# Fitting an antibody to a BrnT family toxin

This site on a bacterial BrnT family toxin posed a mixed chemical problem. Hydrophobic side chains lay among acidic ones, beside a proline-containing C-terminal tail, so an antibody Fv had to cover nonpolar surface without stripping water from charges it could not pair. All structures and effects described here came from computational prediction, and real binding may differ.

Target sequence: MRVAIIWDPAKNDANVRKHGVSFEEAQALFASGEDYLELFDDAHSDTEDRFIAIGPIARGLVLVVWTEWEDEVVRIISARWATPFERTLYINHPEGKP

Starting Fv: VH: EVQLVQSGAEVKKPGASVKVSCKASGYSITDYLNHWVRQAPGQGLEWIGYIWPRYGITTYRRKFQGRVTMTADTSTSTVYMELSSLRSEDTAVYYCARTRYYRGTIIMDYWGQGTLVTVSS VL: DVQVTQSPSSLSASVGDRVTITCRSSQSSPFFPPFHRFSWYLHKPGKAPQLLIYEASTRASGVPDRFSGSGSGTDFTLTISSLQPEDFATYYCQQQHFTRLTFGQGTKVEIK

Here is the predicted structure of the unmutated complex.
């Protein structure tokens, strides 16, 4: 089953101004077929479950915050470049065929 | 060669705490995640949460939030799960499992032998 | 909350029998990456659980060809084409919904 990706256009505009990354660009993380690190955003999951994806897009390593909007729909909340520490999380996550 | 050896059975009273250990050999615990799963008598497996020992990053199933703490000691290659405010329904066999990602899938490839925790008055 | 229901809860079979175990979840697992995040485990009393199948249909290393998995969406099946003496055990399915893991209640396969 394919996942639909949506976002609030006003939040996208603000995200570009603040971080220099559009949600159009950031969604490539999910469509690329490249491995990405998925974490639960415990600090911001009080009213809804929020998740973090760290992985590559064409211009670098991005961190995308997202939530499930209704069943099987991804809503992007924010996107930014990974910090040096977040890059080490991605590089060192235990990826491997069992 | 890969082995996870857990601490022995525990008998506890309601309201107490239990700390179960899981000692790894044959690999470095900083290279993998460690998940904890339990099985109550006559029930199936229930996921509790995980720790990423390299960074101390943890995630707990919501029903255990506030009662569970997972830690790791890399010098002894040991991961711990502590469950507090024990109730009779916490009686179960507790398993630790080595875990990796594969294309976003969480995979528990090696498991400990289990630790029986009995909570009774 | 995702619920995963296995069927049957138990079965009796003879060596050589074909065995089918099904799991149904209350919600579809979202598709990221494009592989199903669904696994099968084998558990014998007194032993550690053992991974059999991941990504719904891929056998883990060392798992014999008689084990096969299939399914998509909410319905998944484990098949043992010709049951062997070492296959008498309890089998669990496990669905991953984002970072949350949910196990089925188990299917005990007993010797007839």
């Amino acid at each position: 089953m394919r996942v639909a990706i949506i976002w609030d256009p006003a939040k996208n505009d603000a995200n570009v101004r603040k971080h220099g990354v559009s949600f159009e660009e950031a969604q490539a993380l999910f469509a690329s077929g490249e491995d990405y690190l998925e974490l639960f955003d415990d600090a911001h999951s009080d009213t809804e479950d929020r998740f973090i994806a760290i992985g590559p897009i064409a211009r670098g390593l991005v961190l995308v915050v997202w939530t499930e909007w209704e069943d099987e729909v991804v809503r992007i909340i924010s996107a930014r470049w990974a910090t040096p520490f977040e890059r080490t999380l991605y590089i060192n996550h235990p990826e491997g065929k069992p | 060669e890969v082995q996870l050896v857990q601490s022995g059975a525990e008998v506890k009273k309601p309201g107490a705490s239990v700390k179960v250990s899981c000692k790894a050999s044959g690999y470095s615990i900083t290279d993998y995640l460690n998940h904890w799963v339990r099985q109550a008598p006559g029930q199936g497996l229930e996921w509790i949460g995980y720790i990423w020992p390299r960074y101390g990053i943890t995630t707990y199933r919501r029903k255990f939030q506030g009662r569970v703490t997972m830690t790791a000691d890399t010098s002894t290659s040991t991961v711990y799960m502590e469950l507090s405010s024990l109730r009779s329904e916490d009686t179960a066999v507790y398993y630790c499992a080595r875990t990796r990602y594969y294309r976003g899938t969480i995979i528990m490839d090696y498991w400990g032998q289990g630790t029986l925790v009995t909570v009774s008055s | 909350d995702v619920q995963v229901t296995q069927s049957p809860s138990s079965l009796s079979a003879s060596v050589g029998d074909r065995v089918t175990i099904t799991c149904r979840s209350s919600q579809s697992s979202p598709f990221f990456p494009p592989f199903h995040r669904f696994s099968w485990y084998l558990h014998k009393p007194g032993k550690a659980p053992q991974l059999l199948i991941y990504e719904a249909s891929t056998r883990a290393s060392g798992v014999p060809d008689r084990f096969s998995g299939s399914g998509s969406g909410t319905d998944f099946t484990l098949t043992i084409s010709s049951l062997q003496p070492e296959d008498f055990a309890t089998y669990y399915c496990q669905q991953q919904h984002f970072t949350r893991l949910t196990f089925g209640q188990g299917t005990k396969v007993e010797i007839k």

Numbering ran sequentially along each chain, and residues without a heavy-chain or light-chain label are the target's. Each candidate was built on and compared with the incumbent, the best design up to that point.

## 1. Heavy-chain position 100

Substituting R to Y at heavy-chain position 100, in CDR-H3, was expected to enhance affinity. Arginine had rested against P94 and G96 of the target's tail. Tyrosine kept those contacts, reached E95, K97 and P98, and hydrogen-bonded to the K97 backbone. Its flat ring probably suited the prolines, outweighing contacts lost by neighbouring CDR-H3 residues. This candidate became the incumbent.

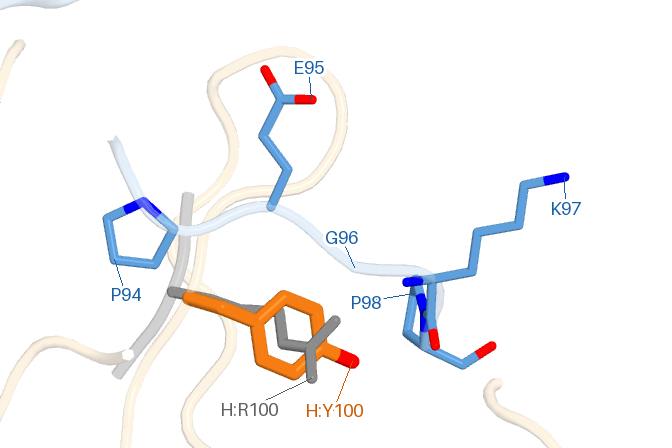
Heavy-chain R (gray) to Y (orange) at position 100, with target residues P94 to P98 in blue. Throughout, dashed lines are the polar contacts of just the one model drawn; only those that persist from model to model count as bonds in the text.

## 2. Heavy-chain position 107, light-chain positions 31 and 97

Heavy-chain I to V at position 107, with light-chain F to L at 31 and H to R at 97, left expected affinity about the same. Valine lost isoleucine's contact with P98, and leucine only grazed V3, where phenylalanine had covered V3, I5, F30 and V74. Arginine formed a salt bridge with E68, perhaps offsetting the lost packing. The incumbent stayed.

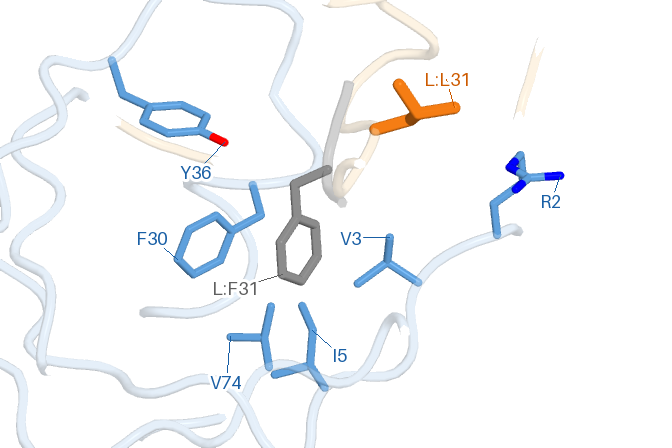
Light-chain F to L at position 31, with target V3, I5, F30 and V74.

## 3. Light-chain position 97

On its own, H to R at light-chain position 97 was expected to enhance affinity. This CDR-L3 histidine had touched and hydrogen-bonded to E68, whereas the longer, reliably charged arginine made salt bridges with E68 and D71. The substitution was carried forward, and its benefit suggested that its companions in candidate 2 had together imposed a cost.

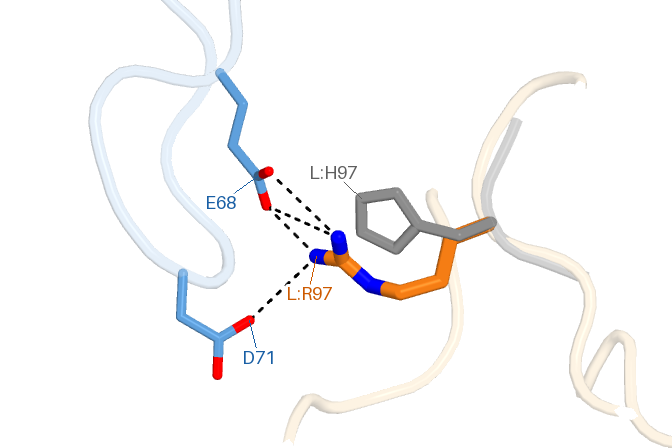
Light-chain H to R at position 97, with target E68 and D71.

## 4. Heavy-chain position 33, light-chain positions 31 and 97

Combining heavy-chain L to F at position 33 with light-chain F to L at 31 and R to H at 97 was expected to reduce affinity. Heavy-chain position 33 still met P94, and the new leucine lay against R2. Histidine replaced the salt bridges with packing and a hydrogen bond to E68, a plausible cost that this combination could not isolate.

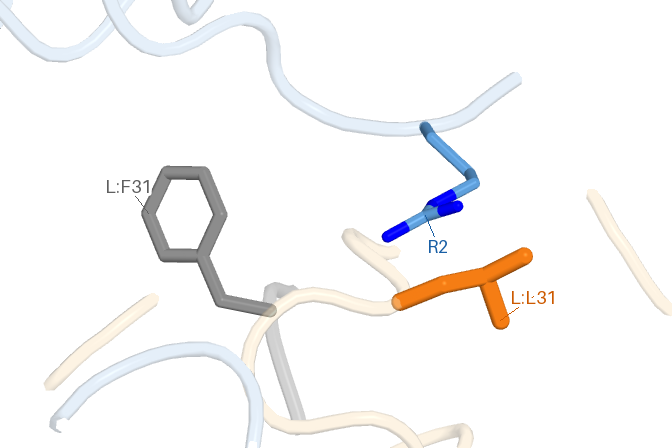
Light-chain F to L at position 31 near target R2, with the old binder overlaid on the new pose.

## 5. Light-chain position 97

With R to W at light-chain position 97, a reduction in affinity was expected. Tryptophan leaned on V3 and E68 and hydrogen-bonded to the latter, but could form no salt bridge. As with histidine, a ring seemed a poor exchange for positive charge beside this acidic patch.

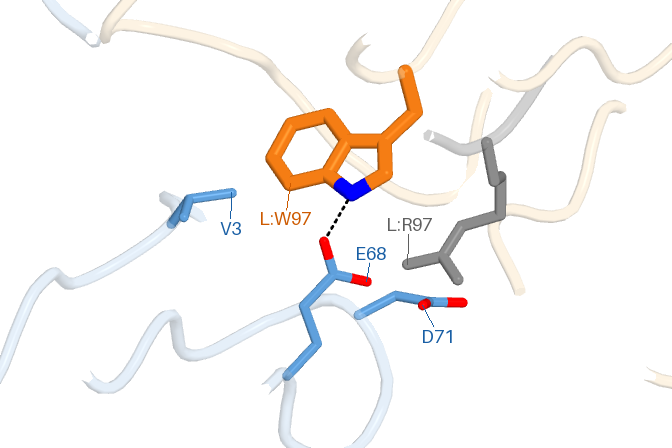
Light-chain R to W at position 97, with target V3, E68 and D71.

## 6. Light-chain position 31

Changing F to Q at light-chain position 31, in CDR-L1, was expected to reduce affinity. In the incumbent, phenylalanine only brushed V3 and Y36. Glutamine brushed R2 instead, and heavy-chain Y101 lost its packing against P94. A polar amide may have suited these nonpolar surroundings less well, though such faint contacts explained little.

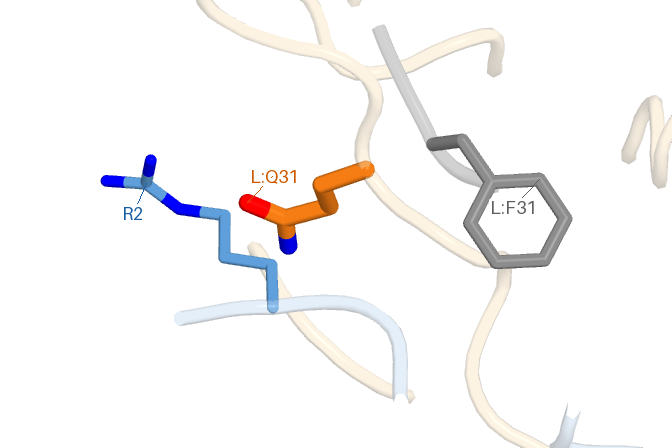
Light-chain F to Q at position 31 near target R2, with the old binder overlaid on the new pose.

## 7. Heavy-chain position 102

The substitution Y to G at heavy-chain position 102 was expected to reduce affinity sharply. Tyrosine had lain against K97 and P98, but the variant could not be placed reliably on the target. Glycine's backbone freedom may have loosened CDR-H3.

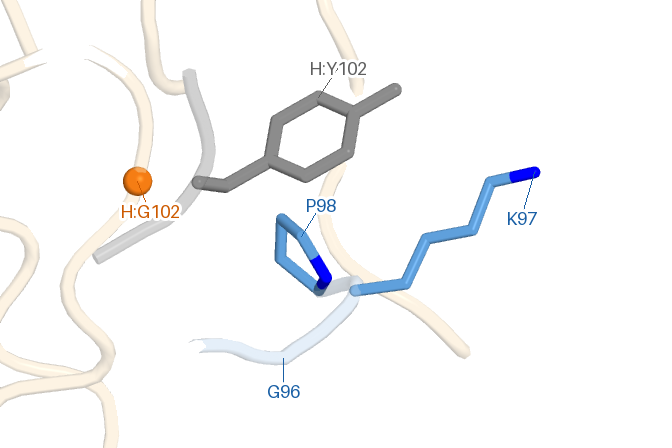
Heavy-chain Y to G at position 102, overlaid on the earlier pose, with target G96, K97 and P98.

## 8. Heavy-chain position 32

For Y to I at heavy-chain position 32, in CDR-H1, the expected reduction in affinity was large, and no dependable complex emerged. Tyrosine had only skimmed P94, too little contact to explain the result. An aromatic ring here may instead have supported the antibody's own loops.

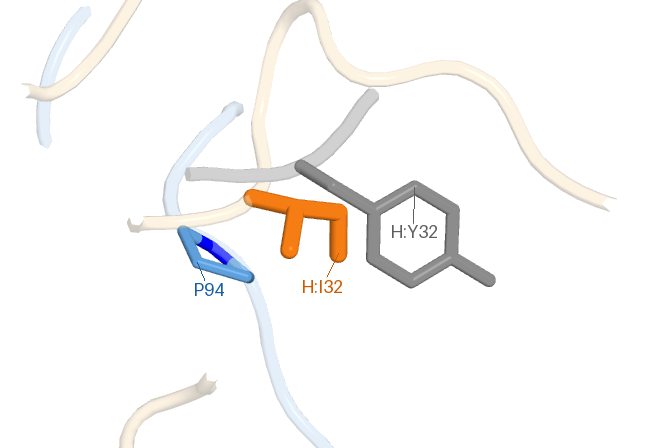
Heavy-chain Y to I at position 32, with target P94.

## 9. Heavy-chain position 102

Substituting Y to V at heavy-chain position 102 was expected to leave affinity essentially unchanged, and the incumbent remained. Valine gave up K97 and P98 and just reached E95. Tyrosine's packing thus looked dispensable, suggesting that glycine's penalty had come from loop conformation.

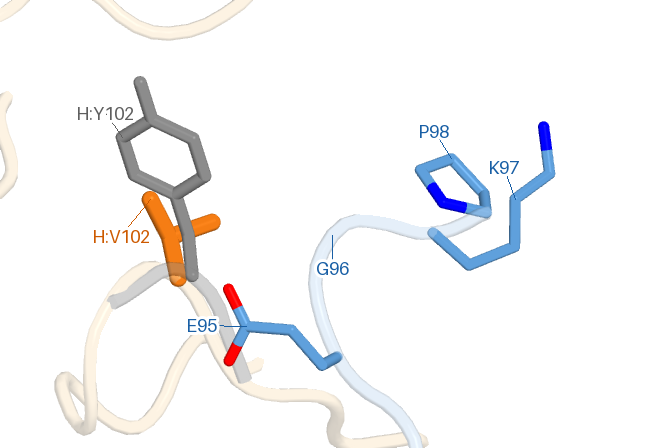
Heavy-chain Y to V at position 102, with target E95 to P98.

## 10. Heavy-chain positions 32 and 104, light-chain position 30

Together, heavy-chain Y to F at position 32 and G to V at 104, plus light-chain P to G at 30, were expected to enhance affinity greatly. Phenylalanine preserved the ring and its faint touch on P94. Valine settled against D35 and Y36, where glycine had made no lasting contact, while neighbouring heavy-chain R103 gained a salt bridge with D35 and a hydrogen bond to the G33 backbone.

Light-chain G30 formed a backbone-to-backbone hydrogen bond with V3, plausibly because removing proline freed the loop and restored an amide hydrogen. No single substitution could be credited, and all three entered the new incumbent.

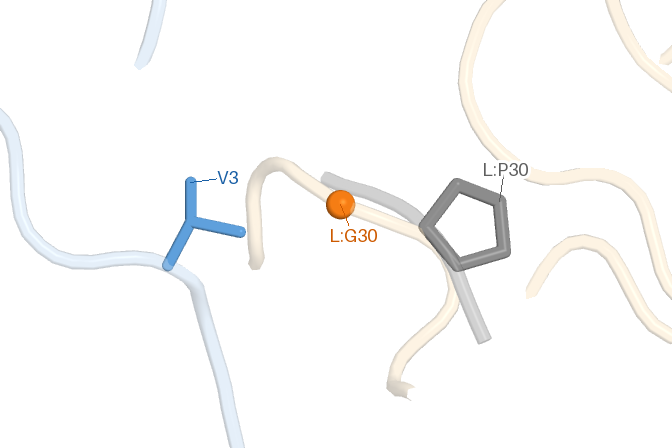
Light-chain P to G at position 30, with target V3.

## 11. Light-chain position 98

Changing F to L at light-chain position 98, in CDR-L3, was expected to reduce affinity substantially. Phenylalanine had spanned E38, F51, W66, E68 and V74 on the target's strands. Leucine retained only F51 and W66, and heavy-chain contacts with G33 and D35 were also lost. This broad surface apparently favored a full aromatic ring.

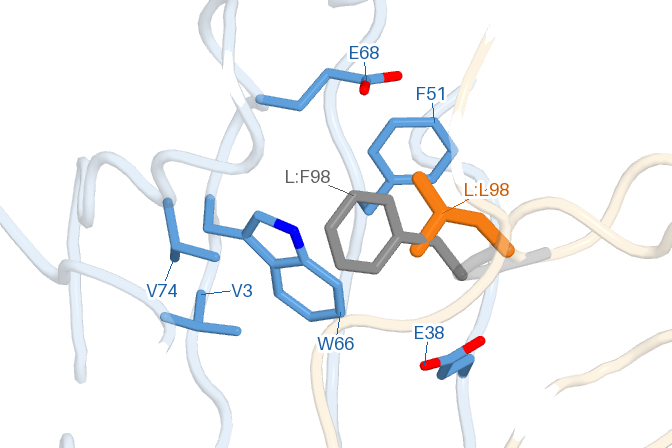
Light-chain F to L at position 98, with target E38, F51, W66, E68 and V74.

## 12. Heavy-chain position 107

With I to F at heavy-chain position 107, expected affinity fell steeply. Both side chains met P98, but nearby contacts shifted: despite gains elsewhere, heavy-chain Y102 lost P98 and heavy-chain Y100 lost E95. The bulkier ring may have crowded CDR-H3 against the tail.

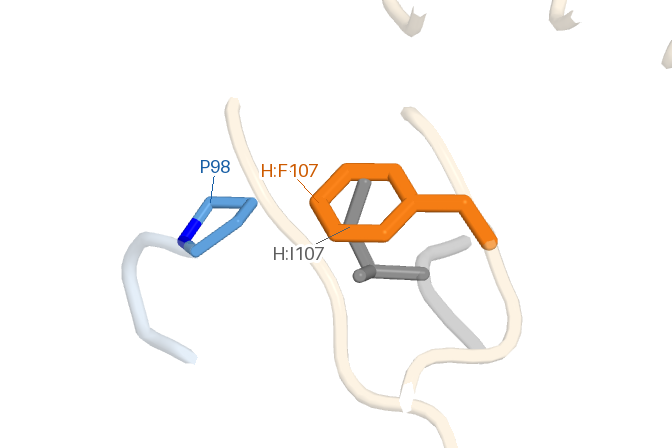
Heavy-chain I to F at position 107, with target P98.

## 13. Heavy-chain positions 100 and 104, light-chain position 32

Heavy-chain Y to D at position 100 and V to D at 104, with light-chain F to E at 32, were expected to reduce affinity severely. The original residues had contacted the tail, the D35–Y36 segment and R2, respectively, and the variant had no trustworthy placement. Lost packing and repulsion from an acidic target were likely causes, though the substitutions could not be separated.

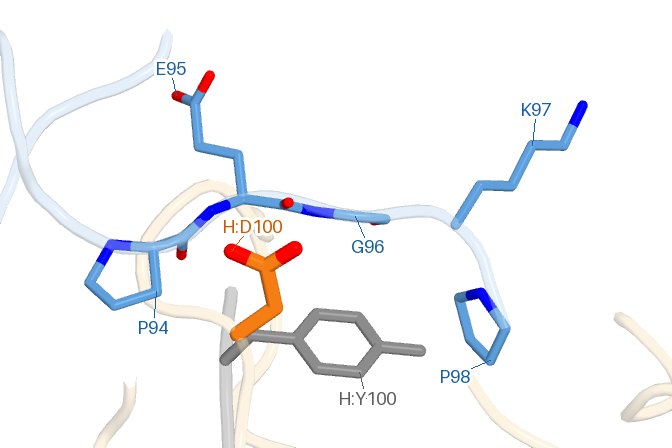
Heavy-chain Y to D at position 100, overlaid on the earlier pose, with target P94 to P98.

## 14. Light-chain position 61

The substitution S to V at light-chain position 61, in CDR-L2, made no appreciable difference to expected affinity and was not kept. Valine sat against P98, which serine had scarcely reached. That terminal proline was already well surrounded, so further cover probably added little.

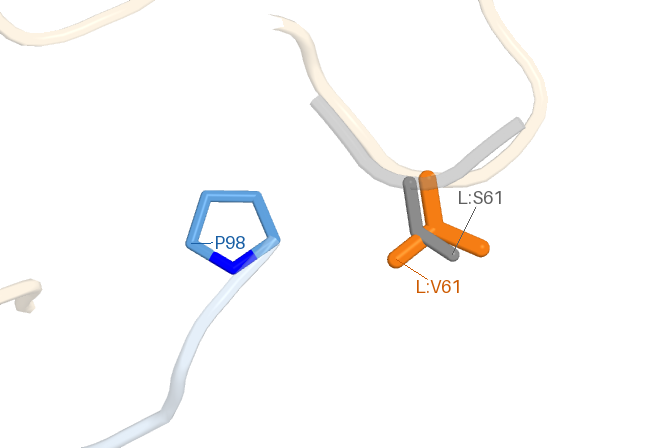
Light-chain S to V at position 61, with target P98.

## 15. Light-chain position 54

After Y to V at light-chain framework position 54, affinity was expected to hold roughly steady. Valine maintained the contact with P98, suggesting that a smaller nonpolar group sufficed. The incumbent kept its tyrosine.

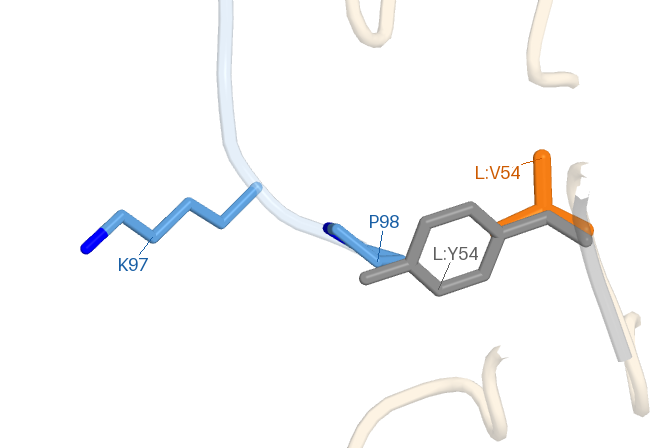
Light-chain Y to V at position 54, with target K97 and P98.

## 16. Heavy-chain position 33, light-chain positions 30 and 31

Heavy-chain L to Y at position 33, alongside light-chain G to S at 30 and F to L at 31, was expected to reduce affinity. Tyrosine added contact with H93, but serine lost the backbone hydrogen bond to V3. Leucine held only V3, where phenylalanine had also covered I5, F30, W66 and V74. The CDR-L1 losses offered a likely explanation, without singling out either substitution.

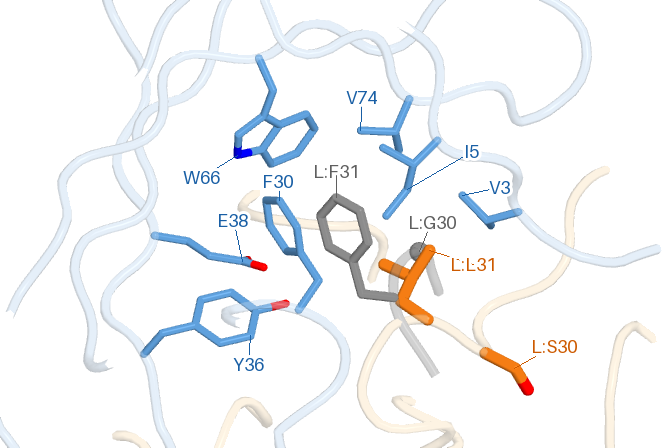
Light-chain F to L at position 31 and G to S at 30, with target V3, I5, F30, W66 and V74.

## What the predictions favored

Candidate 10 was the best overall, with far higher expected affinity than the start. It carried heavy-chain F32, Y100 and V104, and light-chain G30 and R97.

Final Fv: VH: EVQLVQSGAEVKKPGASVKVSCKASGYSITDFLNHWVRQAPGQGLEWIGYIWPRYGITTYRRKFQGRVTMTADTSTSTVYMELSSLRSEDTAVYYCARTYYYRVTIIMDYWGQGTLVTVSS VL: DVQVTQSPSSLSASVGDRVTITCRSSQSSGFFPPFHRFSWYLHKPGKAPQLLIYEASTRASGVPDRFSGSGSGTDFTLTISSLQPEDFATYYCQQQRFTRLTFGQGTKVEIK

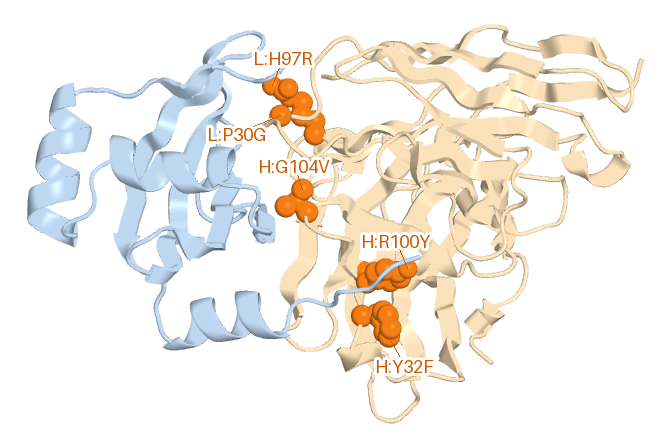
The whole final complex, with the target pale blue, the binder pale orange and side chains that differ from the start as orange spheres.

Along the target's tail, the predictions favored tyrosine at heavy-chain position 100, beside the unvaried contacts of heavy-chain W52 and Y101. Across the strands they favored an aromatic ring at light-chain 98, with arginine at light-chain 97 to pair with the acids around E68. Phenylalanine was preferred at light-chain 31, and an aromatic ring appeared useful at heavy-chain 32. Valine at heavy-chain 104 and glycine at light-chain 30 were supported only as part of a combination.

The predictions disfavored glycine at heavy-chain 102, extra bulk at heavy-chain 107, and the joint replacement of packing residues with acids. Overall, they pointed to nonpolar side chains sized to each patch, with positive charge where the target's carboxylates gathered.